# Nanobody swaps against a TfoX/Sxy family protein

The target is a TfoX/Sxy family protein from Alphaproteobacteria.

Target sequence: MSKQKEVPEHVARLRLIAAAKDLEEKRMFGGHSFYRNGNMVCCASKTGMMARVGKEAEAEALKHPHALPFDRTGRRMGGMVDIALEGIKRDDDLLMWVERALAFVSTLPPKEPKKKKDKVA

Starting nanobody, numbered sequentially along the chain: EVQLVESGGGLVQPGGSLRLSCAASGFTFSEDLMSWVRQAPGKGLEWVAMIGLHGDYIDYVDSVKGRFTISRDNAKKSLYLQMNSLRAEDTAVYYCAKIDMYEFLIDYRGQGTLVTVSS

The predicted pose of the binder on its target:
Amino acid sequence: MSKQKEVPEHVARLRLIAAAKDLEEKRMFGGHSFYRNGNMVCCASKTGMMARVGKEAEAEALKHPHALPFDRTGRRMGGMVDIALEGIKRDDDLLMWVERALAFVSTLPPKEPKKKKDKVA
Amino acid sequence: EVQLVESGGGLVQPGGSLRLSCAASGFTFSEDLMSWVRQAPGKGLEWVAMIGLHGDYIDYVDSVKGRFTISRDNAKKSLYLQMNSLRAEDTAVYYCAKIDMYEFLIDYRGQGTLVTVSS
Repeated sequence: MSKQKEVPEHVARLRLIAAAKDLEEKRMFGGHSFYRNGNMVCCASKTGMMARVGKEAEAEALKHPHALPFDRTGRRMGGMVDIALEGIKRDDDLLMWVERALAFVSTLPPKEPKKKKDKVA
Repeated sequence: EVQLVESGGGLVQPGGSLRLSCAASGFTFSEDLMSWVRQAPGKGLEWVAMIGLHGDYIDYVDSVKGRFTISRDNAKKSLYLQMNSLRAEDTAVYYCAKIDMYEFLIDYRGQGTLVTVSS
């Protein structure tokens, strides 16, 4: 229970980049997710971030320090890279990851905001 | 079609315990990320807990850590939330949610089960 639990420092930095790039932020699962046209670009957590770089770019992205395949959900999700805090300490590195993810996500068709519909049993 | 049916809610005194269950059907339960979310009276949805496909990745909102335990049984297509040391602020409608793995957004949720913690 910290008095600074509002946002970690890397989230605050990511929010500035997201604002400059007109990304939409949504909070979910203790994380901060950022979207372009309904497609998730990146998501920050307490221990780092993940970036949707696409399957074509994944192998090159994984050559960077502190970048690992994303498999926290119980299986590897192709095109997703998990970057530890050490890999985004510098603003240049954080910006690079956002730009890589945006380059891929910008090739995807827009998604309409998924209207959360209440399920009727 | 996807169905999620929550059960196990009720009235309980502070310090008490409840176990919530969620029966899933209409999708391959073992391949989906699952979560419990809650909505307190007059408030928006709040994330409570998340569990990965095989139960090896688990996360909680800070306010419930050490008190709540999420689990799943893929053979029974069921999701569970064991709630101990309940407090008045835990009063809410609790929803079982299937989470879109790429968008990290609620894909489907059930009708919910009401938990009231009151003296």

The structures and binding effects described here, however plausible, are computed rather than measured.

## Round 1

The binder's Phe104 rests against target Met40, Met50 and Phe70, while its Asp100 has no steady partner. Is swapping aspartate 100 to glycine and phenylalanine 104 to isoleucine better, worse or the same for binding?

Worse, by prediction, and no reliable bound arrangement emerges. Isoleucine may fill the hydrophobic patch less fully, or glycine may loosen the CDR3 loop. The start remains the running best.

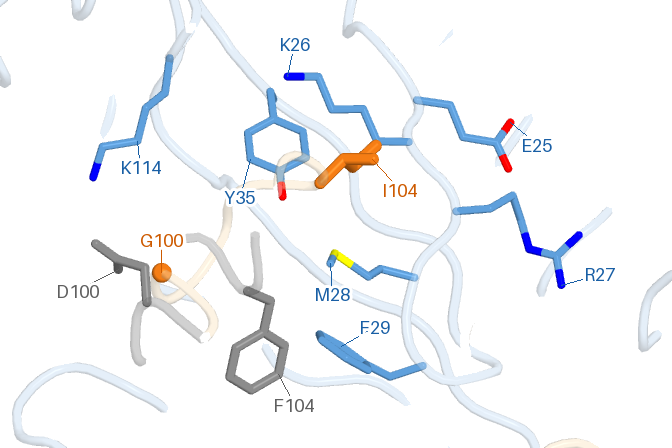
Isoleucine 104 and glycine 100 are overlaid on the earlier pose near target Met28, Phe29 and Tyr35, with old side chains gray, new ones orange and target residues blue. Each close-up shows one of several predicted models, with close polar atoms joined by dashes; the discussion ignores those that don't recur across predictions.

## Round 2

The binder's Ser35 lies against target Phe29. Is swapping serine 35 to asparagine, along with the unpartnered aspartate 100 to serine, neutral for binding?

No, it is predicted to be detrimental, and the binder's placement becomes uncertain. Asparagine may crowd the target ring. Both rounds so far remove the binder's Asp100, so that residue might instead matter by supporting the loop.

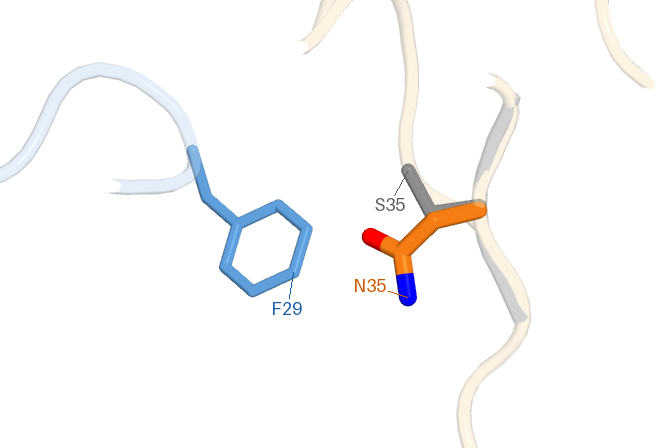
Serine 35 to asparagine is overlaid on the earlier pose beside target Phe29.

## Round 3

In CDR3, the binder's Met101 touches target Thr73 and Met77. Does swapping methionine 101 to phenylalanine sacrifice binding strength?

No, predicted strength is about preserved. The ring keeps target Met77 and trades Thr73 for Arg75. The binder's Phe104 also reaches target Met77, while its Ser35 leaves target Phe29. Either hydrophobic side chain seems acceptable, and methionine stays.

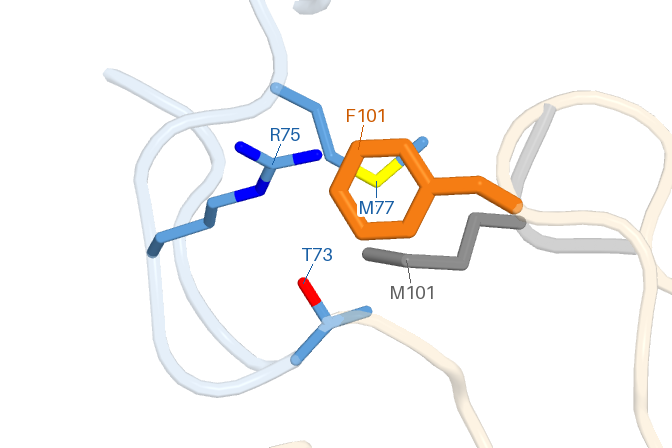
Methionine 101 to phenylalanine is shown with target Thr73, Arg75 and Met77.

## Round 4

The binder's Leu33 leans on target Thr73, and its Asp59 grazes target Phe29. What is the likely effect of swapping leucine 33 to isoleucine and aspartate 59 to serine?

Likely no real change in predicted binding. Isoleucine still meets target Thr73, as the binder's Tyr57 now does, and serine finds no lasting partner. Little seems to be given up or added, and neither swap is kept.

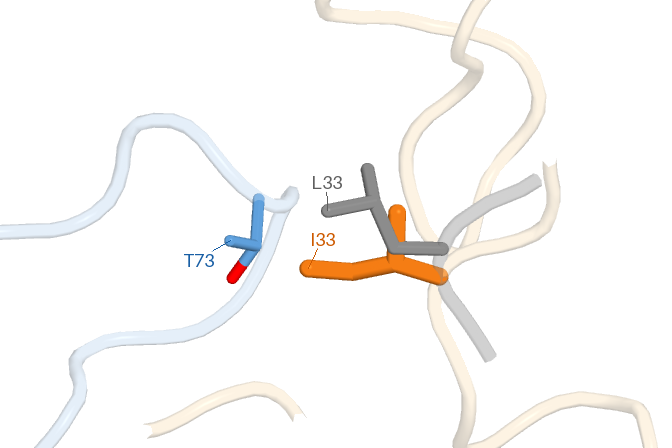
Leucine 33 to isoleucine is shown beside target Thr73.

## Round 5

The binder's Ile106 sits on target Met28, and its Asp107 forms a salt bridge with target Lys114. Is binding lost on swapping isoleucine 106 to aspartate and aspartate 107 to asparagine?

Yes, predicted binding declines, leaving no dependable model of the complex. Placing a charge against methionine and neutralizing a salt bridge could each be costly. Both swaps are dropped.

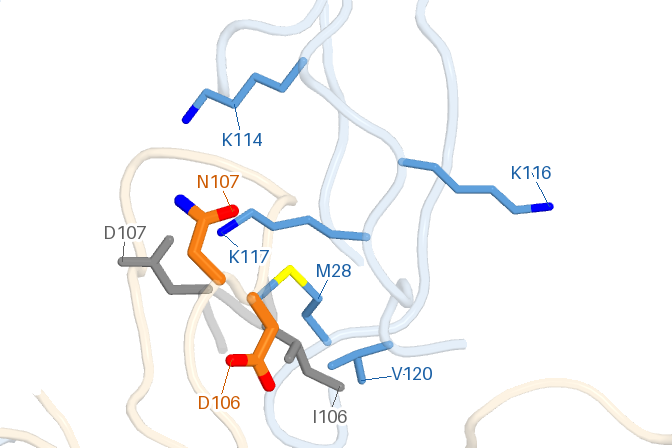
The swaps to aspartate 106 and asparagine 107 appear with target Met28 and Lys114.

## Round 6

The binder's Ile99 contacts target Phe29. Its Glu103 makes a backbone hydrogen bond to target Tyr35 and a salt bridge with target Lys111. Does swapping isoleucine 99 to arginine and glutamate 103 to tyrosine bring a gain in affinity?

No, it reduces predicted affinity, and the new contacts cannot be assigned. Arginine may be too long and polar for its site, while tyrosine adds bulk and cannot form the salt bridge.

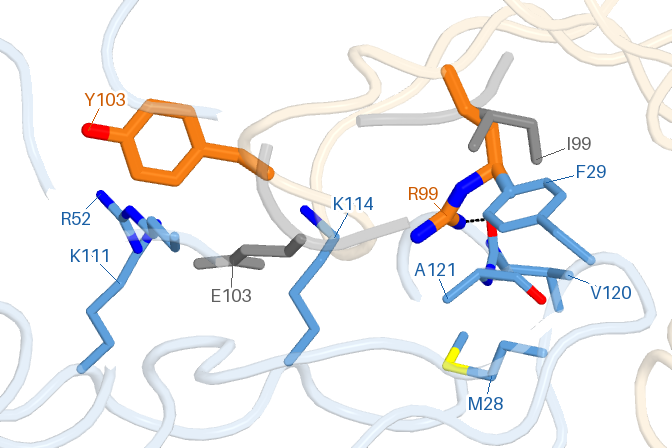
The swaps to arginine 99 and tyrosine 103 appear with target Phe29, Arg52 and Lys111.

## Round 7

The binder's Asp56 only brushes target Gly74, while its Ile99 rests on target Phe29. Is swapping aspartate 56 to glutamine and isoleucine 99 to tryptophan better, worse or the same?

Worse, in the prediction, with no trustworthy placement. Both larger replacements for isoleucine have now accompanied losses, which suggests limited room, though neither is tested alone.

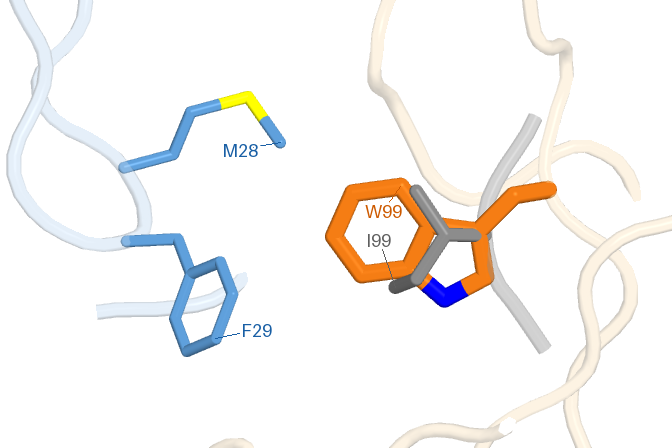
Isoleucine 99 to tryptophan is shown with target Met28 and Phe29.

## Round 8

The binder's Met50, in CDR2, touches target Phe29, and its Phe104 lies against target Met40, Met50 and Phe70. Is swapping methionine 50 to tyrosine and phenylalanine 104 to tryptophan a neutral change?

No, it is predicted to be beneficial, and both swaps enter the running best. Tyrosine keeps target Phe29, tryptophan meets target Met40 and Arg72, and the binder's Tyr57 reaches target Gly74. Added aromatic surface at either site may improve packing enough to outweigh the binder's Arg109 nearing the like-charged target Lys117.

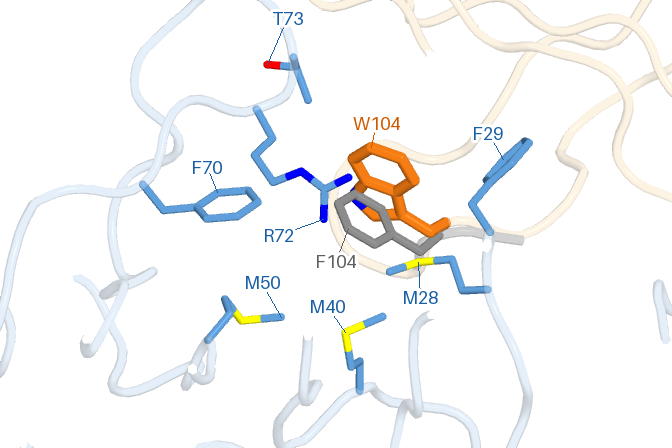
Phenylalanine 104 to tryptophan is shown among target Met40, Met50, Phe70 and Arg72.

## Round 9

The binder's Gly52 skims target Thr73. Its Glu103 now hydrogen-bonds with target Tyr35 and Met40 and pairs with the charges of target Arg52 and Lys111. Does swapping glycine 52 to tryptophan and glutamate 103 to tryptophan sacrifice binding strength?

Yes, a great deal of predicted strength goes, and no convincing complex remains. Tryptophan may not fit where glycine sat, or may disrupt the polar network around position 103.

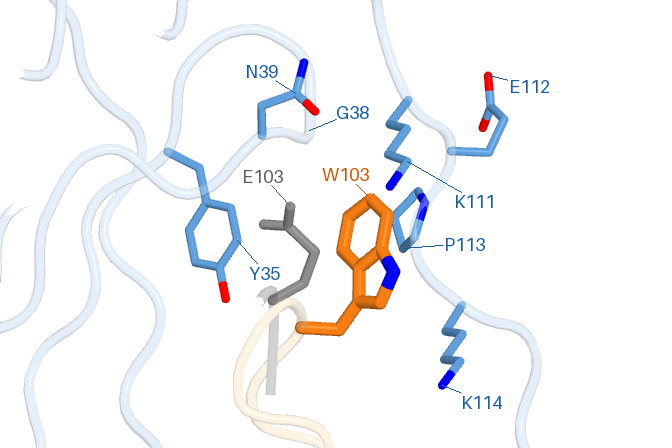
Glutamate 103 to tryptophan is shown with target Tyr35, Asn39 and Lys111.

## Round 10

In the running best, CDR1 residues Leu33 and Ser35 only graze target Thr73 and Phe29, respectively. What is the likely effect of swapping leucine 33 to threonine and serine 35 to methionine?

Likely a loss in modelled binding, with the binder's position unresolved. Such faint contacts do not explain it, although methionine could crowd its neighbors within the nanobody.

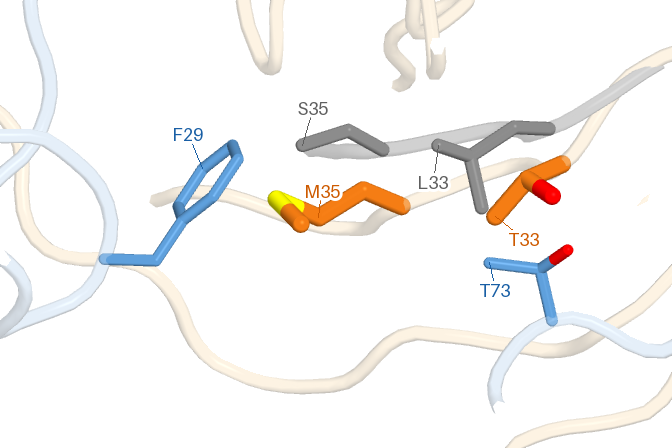
The swaps to threonine 33 and methionine 35 appear with target Phe29 and Thr73.

## Round 11

In CDR2, the binder's His54 lies against target Gly74. Is binding lost on swapping histidine 54 to lysine?

No, predicted binding is roughly preserved. Lysine scarcely reaches the target glycine, which suggests that this contact contributes little. The running best keeps histidine.

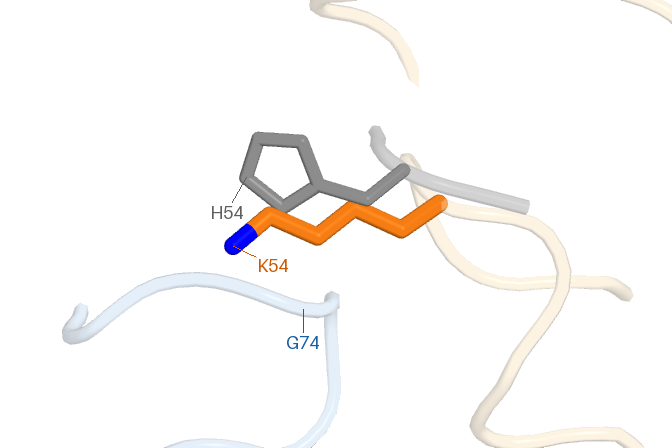
Histidine 54 to lysine is shown beside target Gly74.

## Round 12

The binder's Glu103 has salt bridges to target Arg52 and Lys111, hydrogen bonds to target Tyr35 and Met40, and contact with target Asn39. Is glutamate 103 to glutamine a gain-of-affinity swap?

Yes, predicted affinity improves, and glutamine joins the running best. It gives up the salt bridges, keeps the hydrogen bonds and adds another to target Asn39. An amide can donate as well as accept hydrogen bonds, which may suit this site better than a charge. Elsewhere, the binder's Trp47 and Trp104 reach target Met28 and Met50, respectively, while its Arg109 loses a salt bridge to target Asp118.

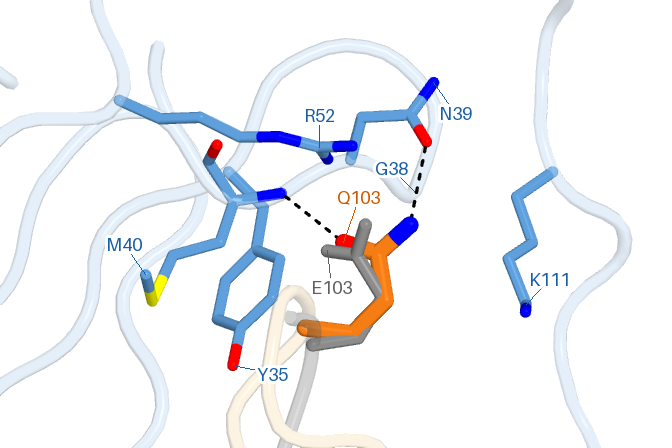
Glutamate 103 to glutamine is shown with target Tyr35, Asn39, Met40, Arg52 and Lys111.

## Round 13

The binder's Ser35 and Ile106 now make only glancing contact with target Phe29 and Lys114, respectively. Is swapping serine 35 to methionine and isoleucine 106 to threonine better, worse or the same?

Far worse, by prediction, with no credible bound structure. Every variant enlarging serine 35 has lost ground, hinting at a tight space, but reduced hydrophobic bulk at position 106 may also contribute.

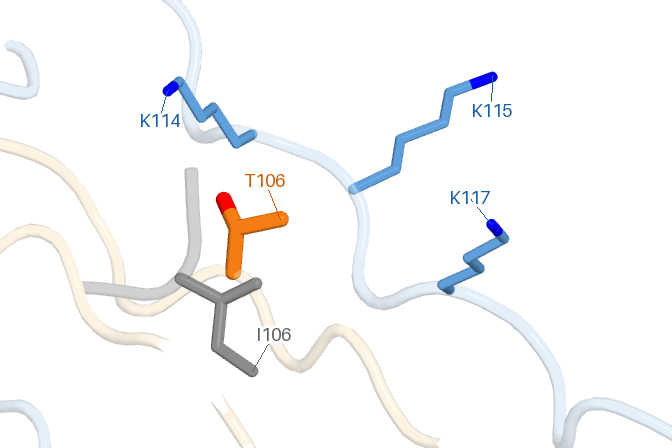
Isoleucine 106 to threonine is shown with target Lys114, Lys115 and Lys117.

## Round 14

The binder's Tyr57 touches target Arg72 and Gly74. Its Tyr102 sits among target Arg52, Met77 and Met80 and hydrogen-bonds to the backbone of target Gly78. Is swapping tyrosine 57 to histidine and tyrosine 102 to tryptophan neutral for binding?

No, the predicted benefit is large, and both swaps are carried forward. Histidine fits along target residues 71 to 74 and hydrogen-bonds to the backbone of target Asp71. Tryptophan loses target Gly78 but keeps the other partners. The binder's Leu33 and Met101 gain contact with target Thr73 and Arg75, respectively, while its Trp47 leaves target Met28 and Gly30. The gain may come from the smaller ring fitting the target loop, the broader ring covering the methionines, or both.

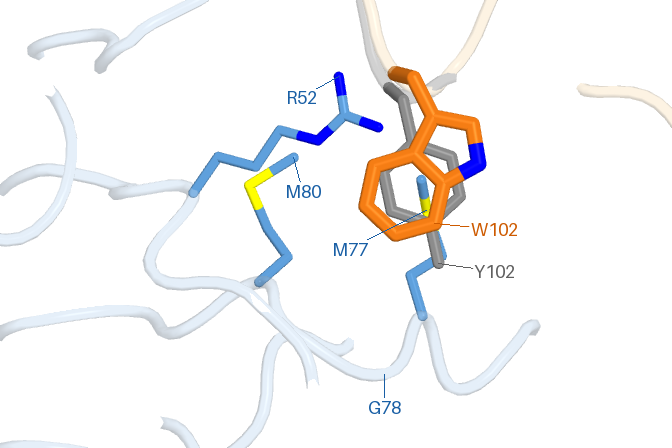
Tyrosine 102 to tryptophan is shown with target Arg52, Met77, Gly78 and Met80.

## Round 15

The binder's Gln103 hydrogen-bonds with target Tyr35, Asn39 and Met40, and its Leu105 rests on target Lys26 and Tyr35. Does swapping glutamine 103 to glutamate and leucine 105 to serine sacrifice binding strength?

Yes, predicted strength falls sharply. Glutamate regains its salt bridges but loses the bond to target Asn39, and serine merely brushes target Met28. Round 12 already favors glutamine, and losing leucine's packing probably deepens the loss.

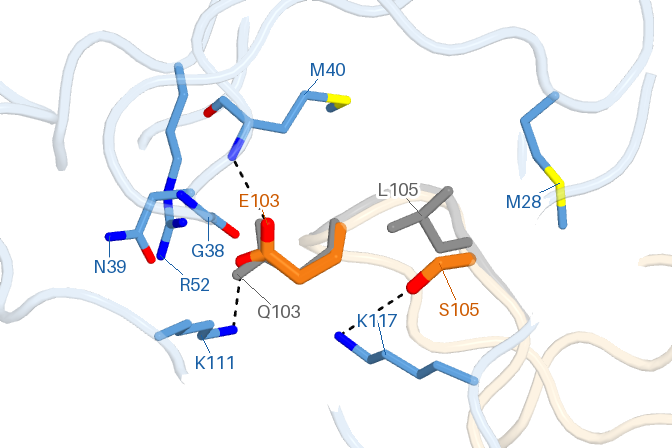
The swaps to glutamate 103 and serine 105 appear with target Met28, Asn39, Arg52 and Lys111.

## Round 16

The binder's Leu33 again sits against target Thr73. Is leucine 33 to isoleucine, on its own, a gain-of-affinity swap?

No, it reduces predicted affinity. Isoleucine keeps the contact, and the binder's Arg109 approaches the like-charged target Lys117, which does not clearly explain the loss. Round 4 tolerated this swap, so its effect may depend on the surrounding sequence.

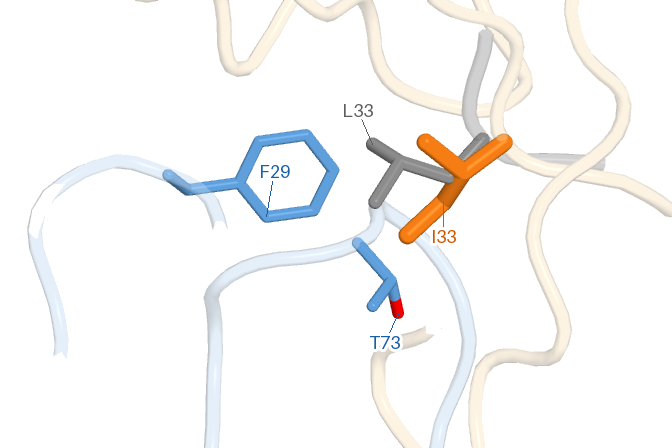
Leucine 33 to isoleucine is shown with target Phe29 and Thr73.

## Round 17

The binder's Glu31 just reaches target Arg75, and its Tyr50 lies against target Phe29. Is binding lost on swapping glutamate 31 to aspartate and tyrosine 50 to valine?

Yes, predicted binding declines. Both positions keep their partners, but the binder's Met101 loses target Arg75. Valine may cover the target ring less well than tyrosine, though the two swaps cannot be separated.

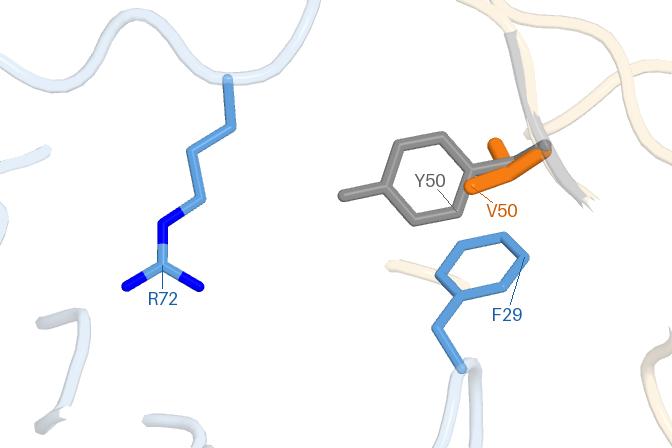
Tyrosine 50 to valine is shown with target Phe29 and Arg72.

## What this target wants

The best design overall comes from round 14. It carries Tyr50, His57, Trp102, Gln103 and Trp104, has a confidently modelled interface, and is predicted to bind far better than the start.

Final nanobody: EVQLVESGGGLVQPGGSLRLSCAASGFTFSEDLMSWVRQAPGKGLEWVAYIGLHGDHIDYVDSVKGRFTISRDNAKKSLYLQMNSLRAEDTAVYYCAKIDMWQWLIDYRGQGTLVTVSS

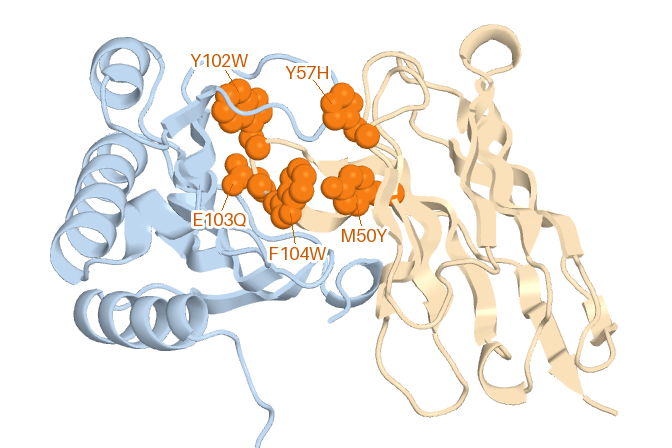
The whole final complex shows the target in pale blue, the binder in pale orange and side chains that differ from the start as orange spheres.

The predictions favor a CDR3 with large hydrophobic side chains flanking a neutral hydrogen-bonding one. The binder's Trp102 covers target Arg52, Met77 and Met80, while its Trp104 meets target Phe29, Met40, Met50, Phe70 and Thr73. Between them, Gln103 is the only improvement isolated by a single swap. Nonpolar residues at binder positions 99, 101, 105 and 106 extend the packing, and the binder's Asp107 pairs with target Lys114.

In CDR2, the models favor tyrosine at 50 against target Phe29 and histidine at 57 along the target loop, where the binder's Leu53 also bonds backbone to backbone with target Thr73. Binder positions 54 and 101 allow some variation.

The predictions discourage bulk at binder positions 35, 52 and 99, aromatic rings at 103, smaller side chains at 50 and 104, polar ones at 105 and 106, and replacing Asp100. Those warnings rest on paired swaps, so each is tentative. Single swaps give firmer grounds for keeping leucine at 33 in the final design and choosing glutamine over glutamate at 103, even at the cost of salt bridges.